# Designing a nanobody against a Strongyloidea elongation factor domain

The target is an EFTu/EF1A C-terminal domain-containing protein from Strongyloidea nematodes, named for a family of translation elongation factors.

Target sequence: MALMSVSSKPLCCHRFVASLFLLSHSASHICVGFQATVCIGSVRQTAAIVDMDRPFLEQGKWATVMFELMSAPEHIRSGTPLILRQGRTKGMGEVINVIED

The binder is a 126-residue nanobody (VHH), and both chains are numbered sequentially, without antibody-specific numbering.

Starting design: QVQLQESGGGLVQAGGSLTLSCAVSGLRRRIYAMGWFRQAPGKEREFVAAINVAIGRTYYTDSVKGRFTISRDNAKNTVFLQMNSLKPEDTAVYYCAADTKLRLRGLNKESDYSYWGQGTQVTVSS

A model of the two together, with the target as the first chain:
């Protein structure tokens, strides 16, 4: 019965999957455990990387990344642009899928 | 109760085609992985194909690449395995598997899946 409706509506979640391009970073790469502020529409919160489709993400490269929100669940819609920022670290991407609470 | 129901197995001549399907019912959580495994007589169960539902990525064991295609019905929790150019070596019981944990890597191991079907026999005669 259920259709692909989750991709078109915001869902309350602690975790979501996004594409991420690392624009700049003060170290050589980021990996699981890295924390940064994510901005997704009106959502602005610290999130941790809890999984990736590669071991490391270097500046100038893409990865598929699972984020976990560190404070509170948020309503997030697939397809929404994502900005990642922490100090000198900057990234951009897009929410791909949301893991509903 | 969660149930995975395979169908589409049977007897086919070498070079022929079959389509297996697997429908998942009774599961209250979203499925993020679906896959097929097979077990030939006297052998260990082996990975055949999988799809990562969240990102649409598919995976195949080397021996079936180019001949088998895994796909999913987006409207239902149903996965398909289109098997073309069948060989006697493809004879096995085929098992459907599913999991509700989203993983960005893996999906080719039995331990990646929590839910399993009872299997459907595929027999390829020479």
């Amino acid at each position: 019965m259920a259709l692909m409706s989750v991709s078109s509506k915001p869902l309350c979640c602690h975790r979501f999957v996004a594409s991420l391009f690392l624009l700049s970073h003060s170290a050589s790469h980021i990996c699981v455990g890295f924390q940064a502020t994510v901005c997704i529409g009106s959502v602005r919160q610290t999130a941790a990387i809890v999984d990736m489709d590669r071991p490391f993400l270097e500046q100038g490269k893409w990865a598929t990344v699972m984020f976990e929100l560190m404070s509170a669940p948020e309503h997030i819609r697939s397809g929404t642009p994502l900005i990642l920022r922490q100090g000198r670290t900057k990234g951009m991407g897009e929410v791909i899928n949301v893991i509903e609470d | 109760q969660v149930q995975l129901q395979e169908s589409g197995g049977g007897l086919v001549q070498a070079g022929g085609s079959l389509t297996l399907s697997c429908a998942v019912s009774g599961l209250r959580r979203r499925i993020y992985a679906m896959g097929w495994f097979r077990q030939a007589p006297g052998k260990e169960r082996e990975f055949v194909a999988a799809i990562n539902v969240a990102i649409g990525r598919t995976y195949y064991t080397d021996s079936v690449k180019g001949r088998f295609t895994i796909s999913r019905d987006n409207a239902k929790n149903t996965v398909f395995l289109q098997m073309n150019s069948l060989k006697p070596e493809d004879t096995a019981v085929y098992y459907c598997a599913a999991d509700t944990k989203l993983r960005l890597r893996g999906l080719n191991k039995e331990s990646d899946y929590s839910y399993w079907g009872q299997g459907t026999q595929v027999t390829v005669s020479s």

The site includes the target's strand residues V17, D51, M52, T64 to M66 and I96 to I99, along with D53 and the N-terminal stretch, both in loops. None of these binders has been made or tested, so every structure and outcome is a prediction. Each step alters the working design, the best one so far, and is compared with it.

## CDR3 and CDR2 at the target's strands

The binder's L102, in CDR3, rests on the target's V17, M66 and I99. What does L102G do?

Result: Predicted binding is weaker, and the model finds no reliable pose. Glycine has no side chain to cover these nonpolar residues and may also loosen the loop. Leucine stays.

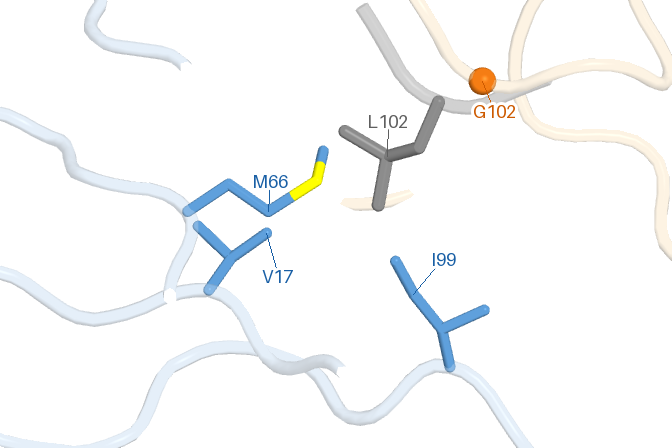
L102G is laid onto the earlier pose beside the target's V17, M66 and I99, with the old side chain in gray, the new residue in orange and the target in blue. The close-ups each come from a single predicted structure, whose polar contacts are dashed; the discussion ignores those that don't recur across predictions.

In CDR2, the binder's V53 has no consistent contact with the target. Does V53L make a difference?

Result: The variant ranks higher and becomes the working design. The pose moves, yet L53 makes no lasting contact either, so direct contacts do not explain the gain.

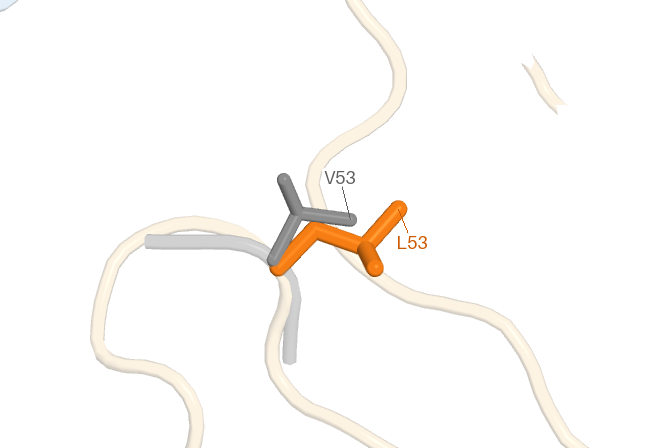
V53L is shown with no target residue close enough to draw.

The binder's L102 now lies against the target's M66 and I99. How does L102S fare?

Result: Predicted binding is much weaker, with no dependable placement, so serine is dropped. A short, polar side chain is probably a poor partner for methionine and isoleucine.

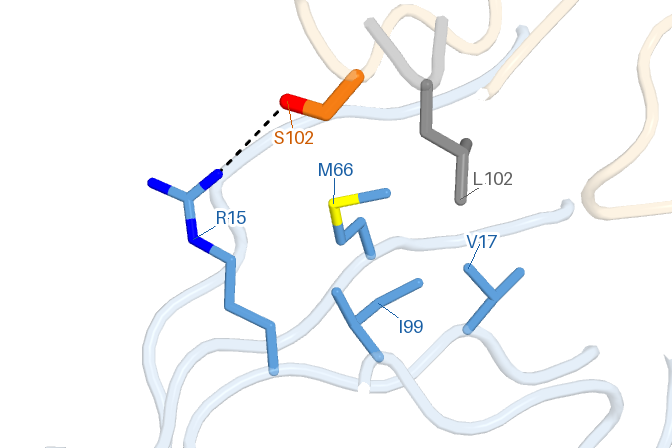
L102S is shown with the target's R15, V17, M66 and I99.

The binder's Y32, in CDR1, grazes the target's I99, while L102 still meets M66 and I99. What about Y32Q/L102F?

Result: The pair is predicted to be very harmful and is discarded. No convincing complex emerges. Phenylalanine is nonpolar but may be the wrong shape here, although its effect cannot be separated from that of Y32Q.

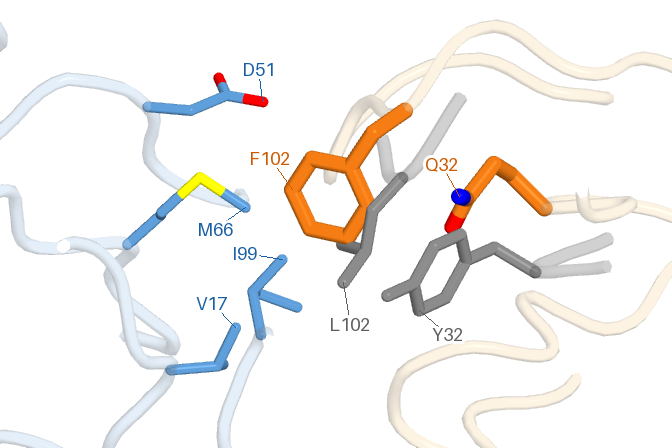
Y32Q/L102F is shown with the target's V17, D51, M66 and I99.

In CDR2, the binder's R57 forms a salt bridge with the target's D53 and a hydrogen bond to T64. What happens with R57N?

Result: Predicted binding is reduced, and arginine remains. N57 holds on to no target residue, probably because it is too short to reach and has no charge to pair with the aspartate.

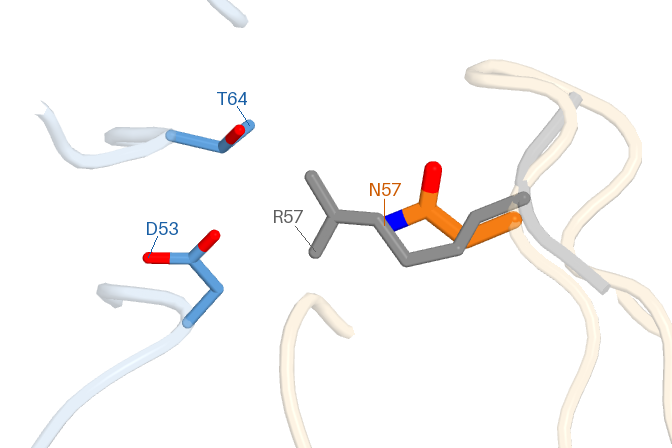
R57N is shown with the target's D53 and T64.

The binder's R30, in CDR1, brushes the target's N97 and V98. Its A54, in CDR2, sits against N97 and forms a backbone hydrogen bond with it. Where does R30T/A54Q lead?

Result: The variant ranks far lower and is set aside, its pose uncertain. A polar glutamine may suit the largely nonpolar surroundings of N97 poorly, but either replacement could be responsible.

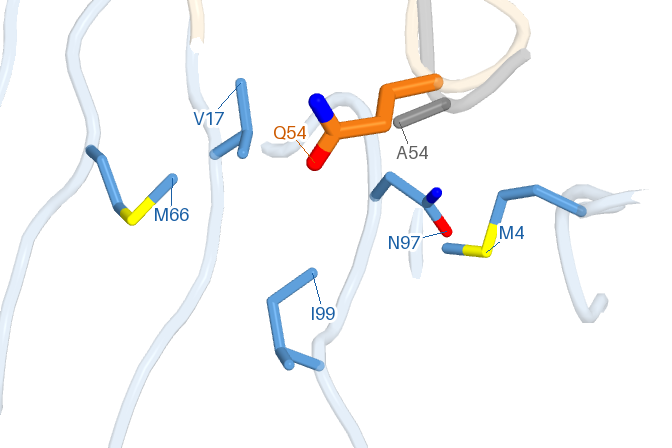
A54Q is shown with the target's M4, V17, M66, N97 and I99.

The binder's A54 therefore still sits against the target's N97. What does A54F do on its own?

Result: Predicted binding is stronger, and F54 joins the working design. It keeps the backbone hydrogen bond and lies against the target's M4, V17, N97, V98 and I99. The ring appears to cover a nonpolar patch beyond alanine's reach, outweighing the loss of a backbone hydrogen bond between the binder's L104 and the target's D51.

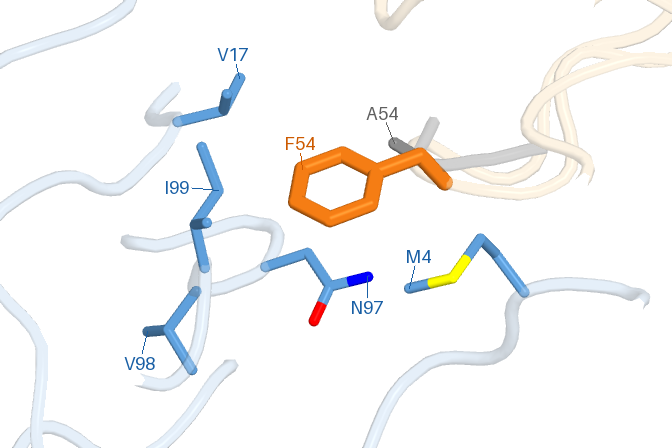
A54F is shown with the target's M4, V17, N97, V98 and I99.

## The target's N-terminus and the strands around M52

In this design the binder's L53 nestles against the target's L3 and M4. How does L53F compare?

Result: It ranks lower, so leucine is retained. The pose changes and F53 has no regular partner. The binder's L27 loses the target's A2, R30 loses M4, and I31 loses a backbone hydrogen bond to A2. The rigid ring may not fit where leucine does, upsetting the hold on the N-terminus.

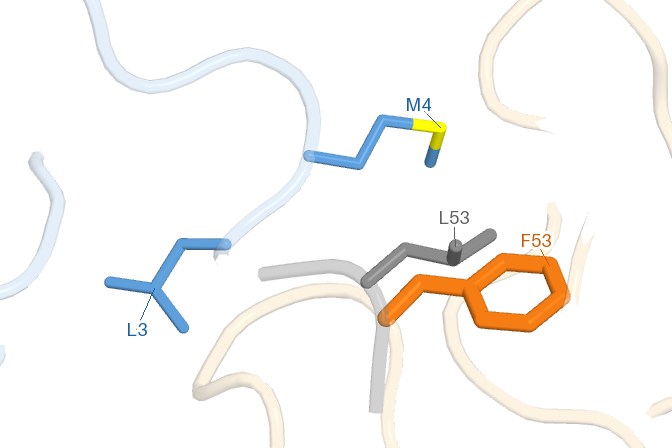
L53F is shown with the target's L3 and M4.

The binder's L104, in CDR3, lies among the target's V17, D51 to D53 and T64 to M66. What is the effect of L104E?

Result: Predicted binding is greatly reduced, no trustworthy pose is found, and L104 stays. Glutamate would bring a negative charge into a partly nonpolar surface beside two aspartates, so both burial and repulsion probably count against it.

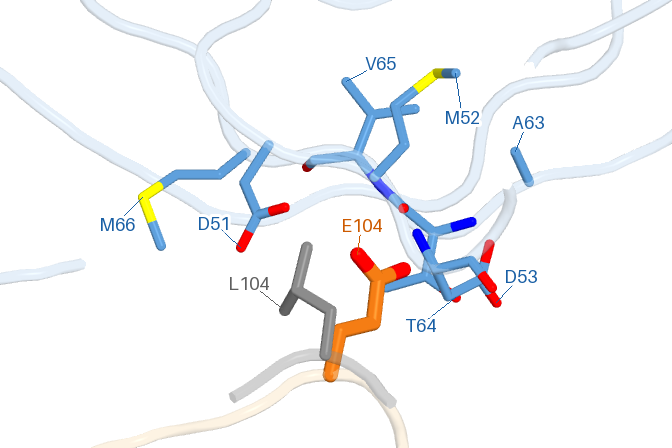
L104E is laid onto the earlier pose with the target's D51, M52, D53 and A63 to M66.

In CDR1, the binder's I31 makes backbone-to-backbone hydrogen bonds with the target's A2 and M4, and both I31 and M34 touch its L3. What follows from I31R/M34L?

Result: Predicted binding is far weaker, and neither replacement is kept. In an altered pose, R31 only skims the target's I99 and E100, and L34 has no stable contact. The binder's L27, Y32 and L53 lose their contacts with A2, M4 and L3, respectively. The binder's I55 gains the target's V17 and L104 regains its bond to D51, but these apparently cannot compensate. A charge beside L3 is a plausible cause, though M34L may contribute.

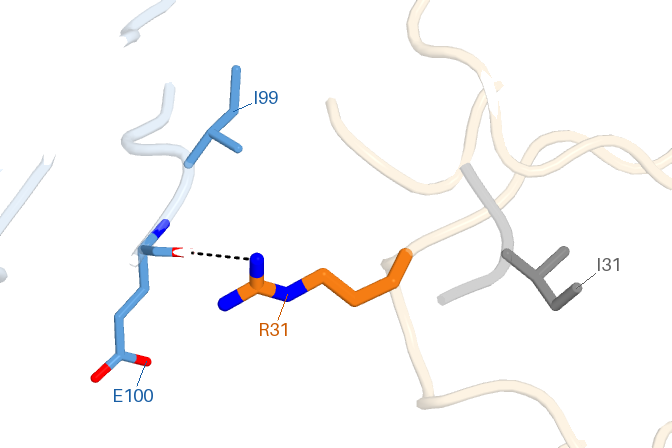
I31R is shown with the target's I99 and E100, with the old binder laid onto the new pose.

## CDR1 and the surrounding loops

Neither R28 in the binder's CDR1 nor S114 in its CDR3 touches the target consistently. Does R28T/S114A matter?

Result: Predicted binding is essentially unchanged, and the pair is not adopted. Both new residues also stay off the target, which probably explains the tolerance. Elsewhere, the binder's V24 picks up the target's L3 and L27 picks up M1, while I31 loses its backbone bond to A2.

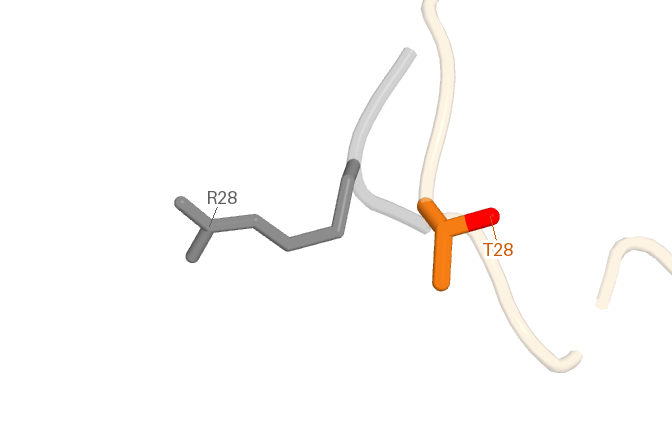
R28T is shown with no target residue near enough to draw.

The binder's R29 makes only glancing contact with the target's A2. What does R29Y bring?

Result: The replacement is predicted to be harmless but brings no clear gain, so R29 stays. Y29 lightly touches the target's M1 and A2, while the binder's framework residues V24 and N77 gain contact with L3 and A2, respectively. Position 29 seems too peripheral to matter much.

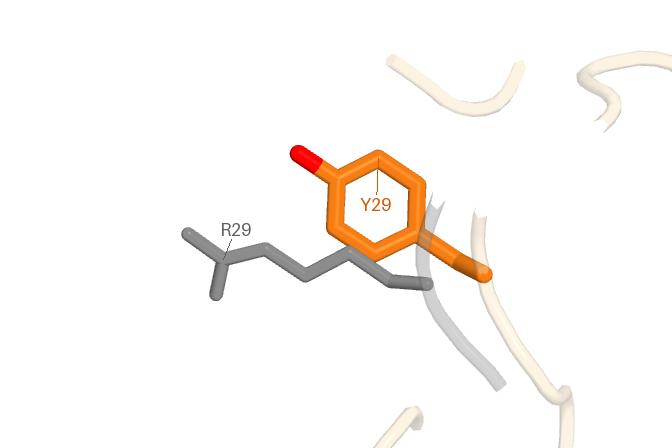
R29Y is shown with no target residue within drawing range.

The binder's F54 covers the target's M4, V17 and N97 to I99, with its backbone bond to N97, and L102 meets M66 and I99. What happens with F54L/L102D?

Result: The variant ranks much lower, cannot be placed reliably and is rejected. Aspartate puts a charge against nonpolar residues, and leucine offers less surface than the ring. Earlier losses at 102 make aspartate a suspect, but this step isolates neither replacement.

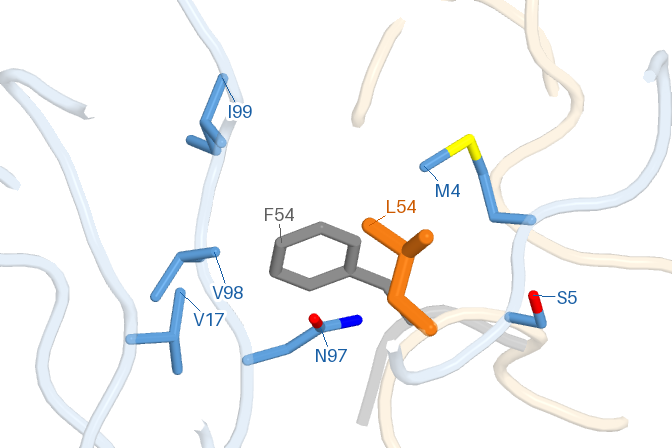
F54L is laid onto the earlier pose with the target's M4, S5, V17, N97, V98 and I99.

The binder's Y32 now leans on the target's M4. How does Y32Q fare alone?

Result: It is predicted to be harmful, so tyrosine remains. Q32 makes no persistent contact and the binder repositions, losing the contacts of L27 and I31 with the target's A2 and of R30 with M4. An aromatic face against methionine probably helps hold the N-terminus in place.

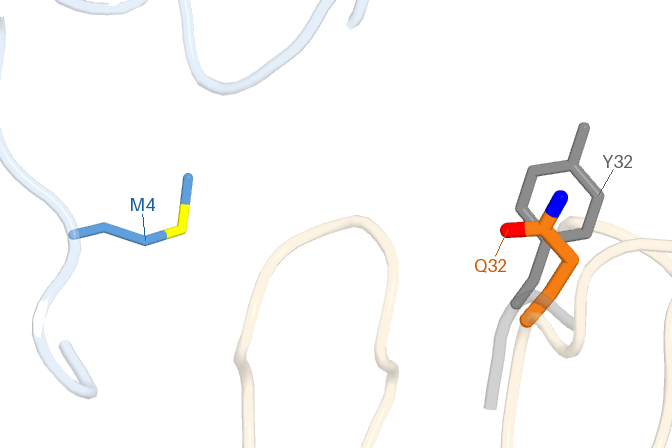
Y32Q is shown with the target's M4.

The binder's R28 still has no regular target contact, and L102 still touches the target's M66 and I99. What about R28T/L102I?

Result: Predicted binding is improved, and both replacements enter the working design. T28 stays off the target, while I102 keeps I99 but no longer meets M66. R28T changed little when paired with S114A, which points toward isoleucine without proving it. The contacts do not explain the gain.

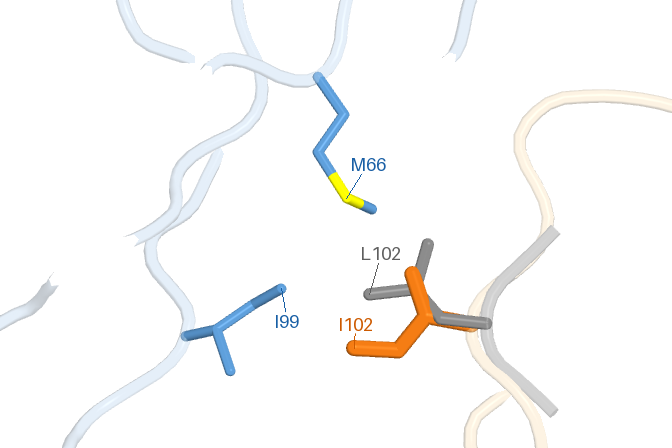
L102I is shown with the target's M66 and I99.

The binder's I31 rests on the target's L3 and shares a backbone-to-backbone hydrogen bond with M4. What does I31D do?

Result: Predicted binding is weaker, and isoleucine stays. The pose shifts, D31 finds no lasting partner, the binder's L27 leaves the target's A2, and R30 and Y32 leave M4. As with arginine earlier, a charged side chain seems ill suited to the space beside L3.

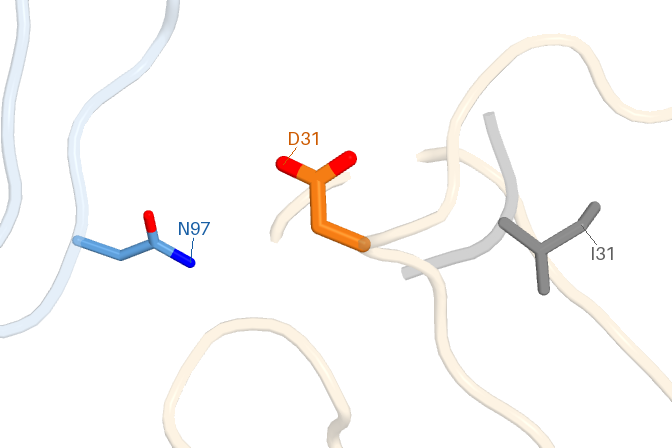
I31D is shown with the target's N97, with the old binder laid onto the new pose.

## The whole interface

The best design overall carries R28T/V53L/A54F/L102I. It ranks far higher than the start, and its interface is predicted with confidence.

Final design: QVQLQESGGGLVQAGGSLTLSCAVSGLTRRIYAMGWFRQAPGKEREFVAAINLFIGRTYYTDSVKGRFTISRDNAKNTVFLQMNSLKPEDTAVYYCAADTKIRLRGLNKESDYSYWGQGTQVTVSS

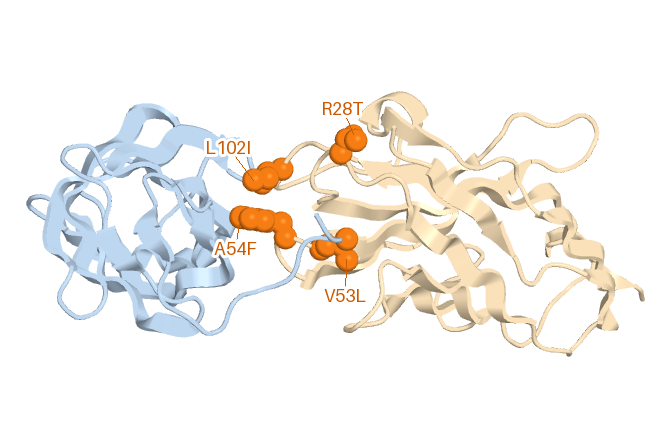
The final complex shows the target in pale blue and the binder in pale orange, with side chains that differ from the start as orange spheres.

Along the target's strands, the predictions favor nonpolar side chains: phenylalanine at binder position 54 over the patch spanning M4, V17 and N97 to I99, isoleucine or leucine at 102 against I99, and leucine at 104 between the strands bearing M52 and M66. The target's D53 favors a long, positively charged partner, supplied by the binder's R57.

At the target's N-terminus, they favor the binder's I31 against L3, the aromatic Y32 against M4 and the aliphatic L53 against both. The binder's I31, R72 and N77 add hydrogen bonds to the backbone of this stretch, although the last two were never varied. Binder positions 28, 29 and 114 appear tolerant.

The predictions argue against tiny or polar residues at binder position 102, charge at 31, an acid at 104, phenylalanine at 53, glutamine at 32 and giving up the salt bridge at 57.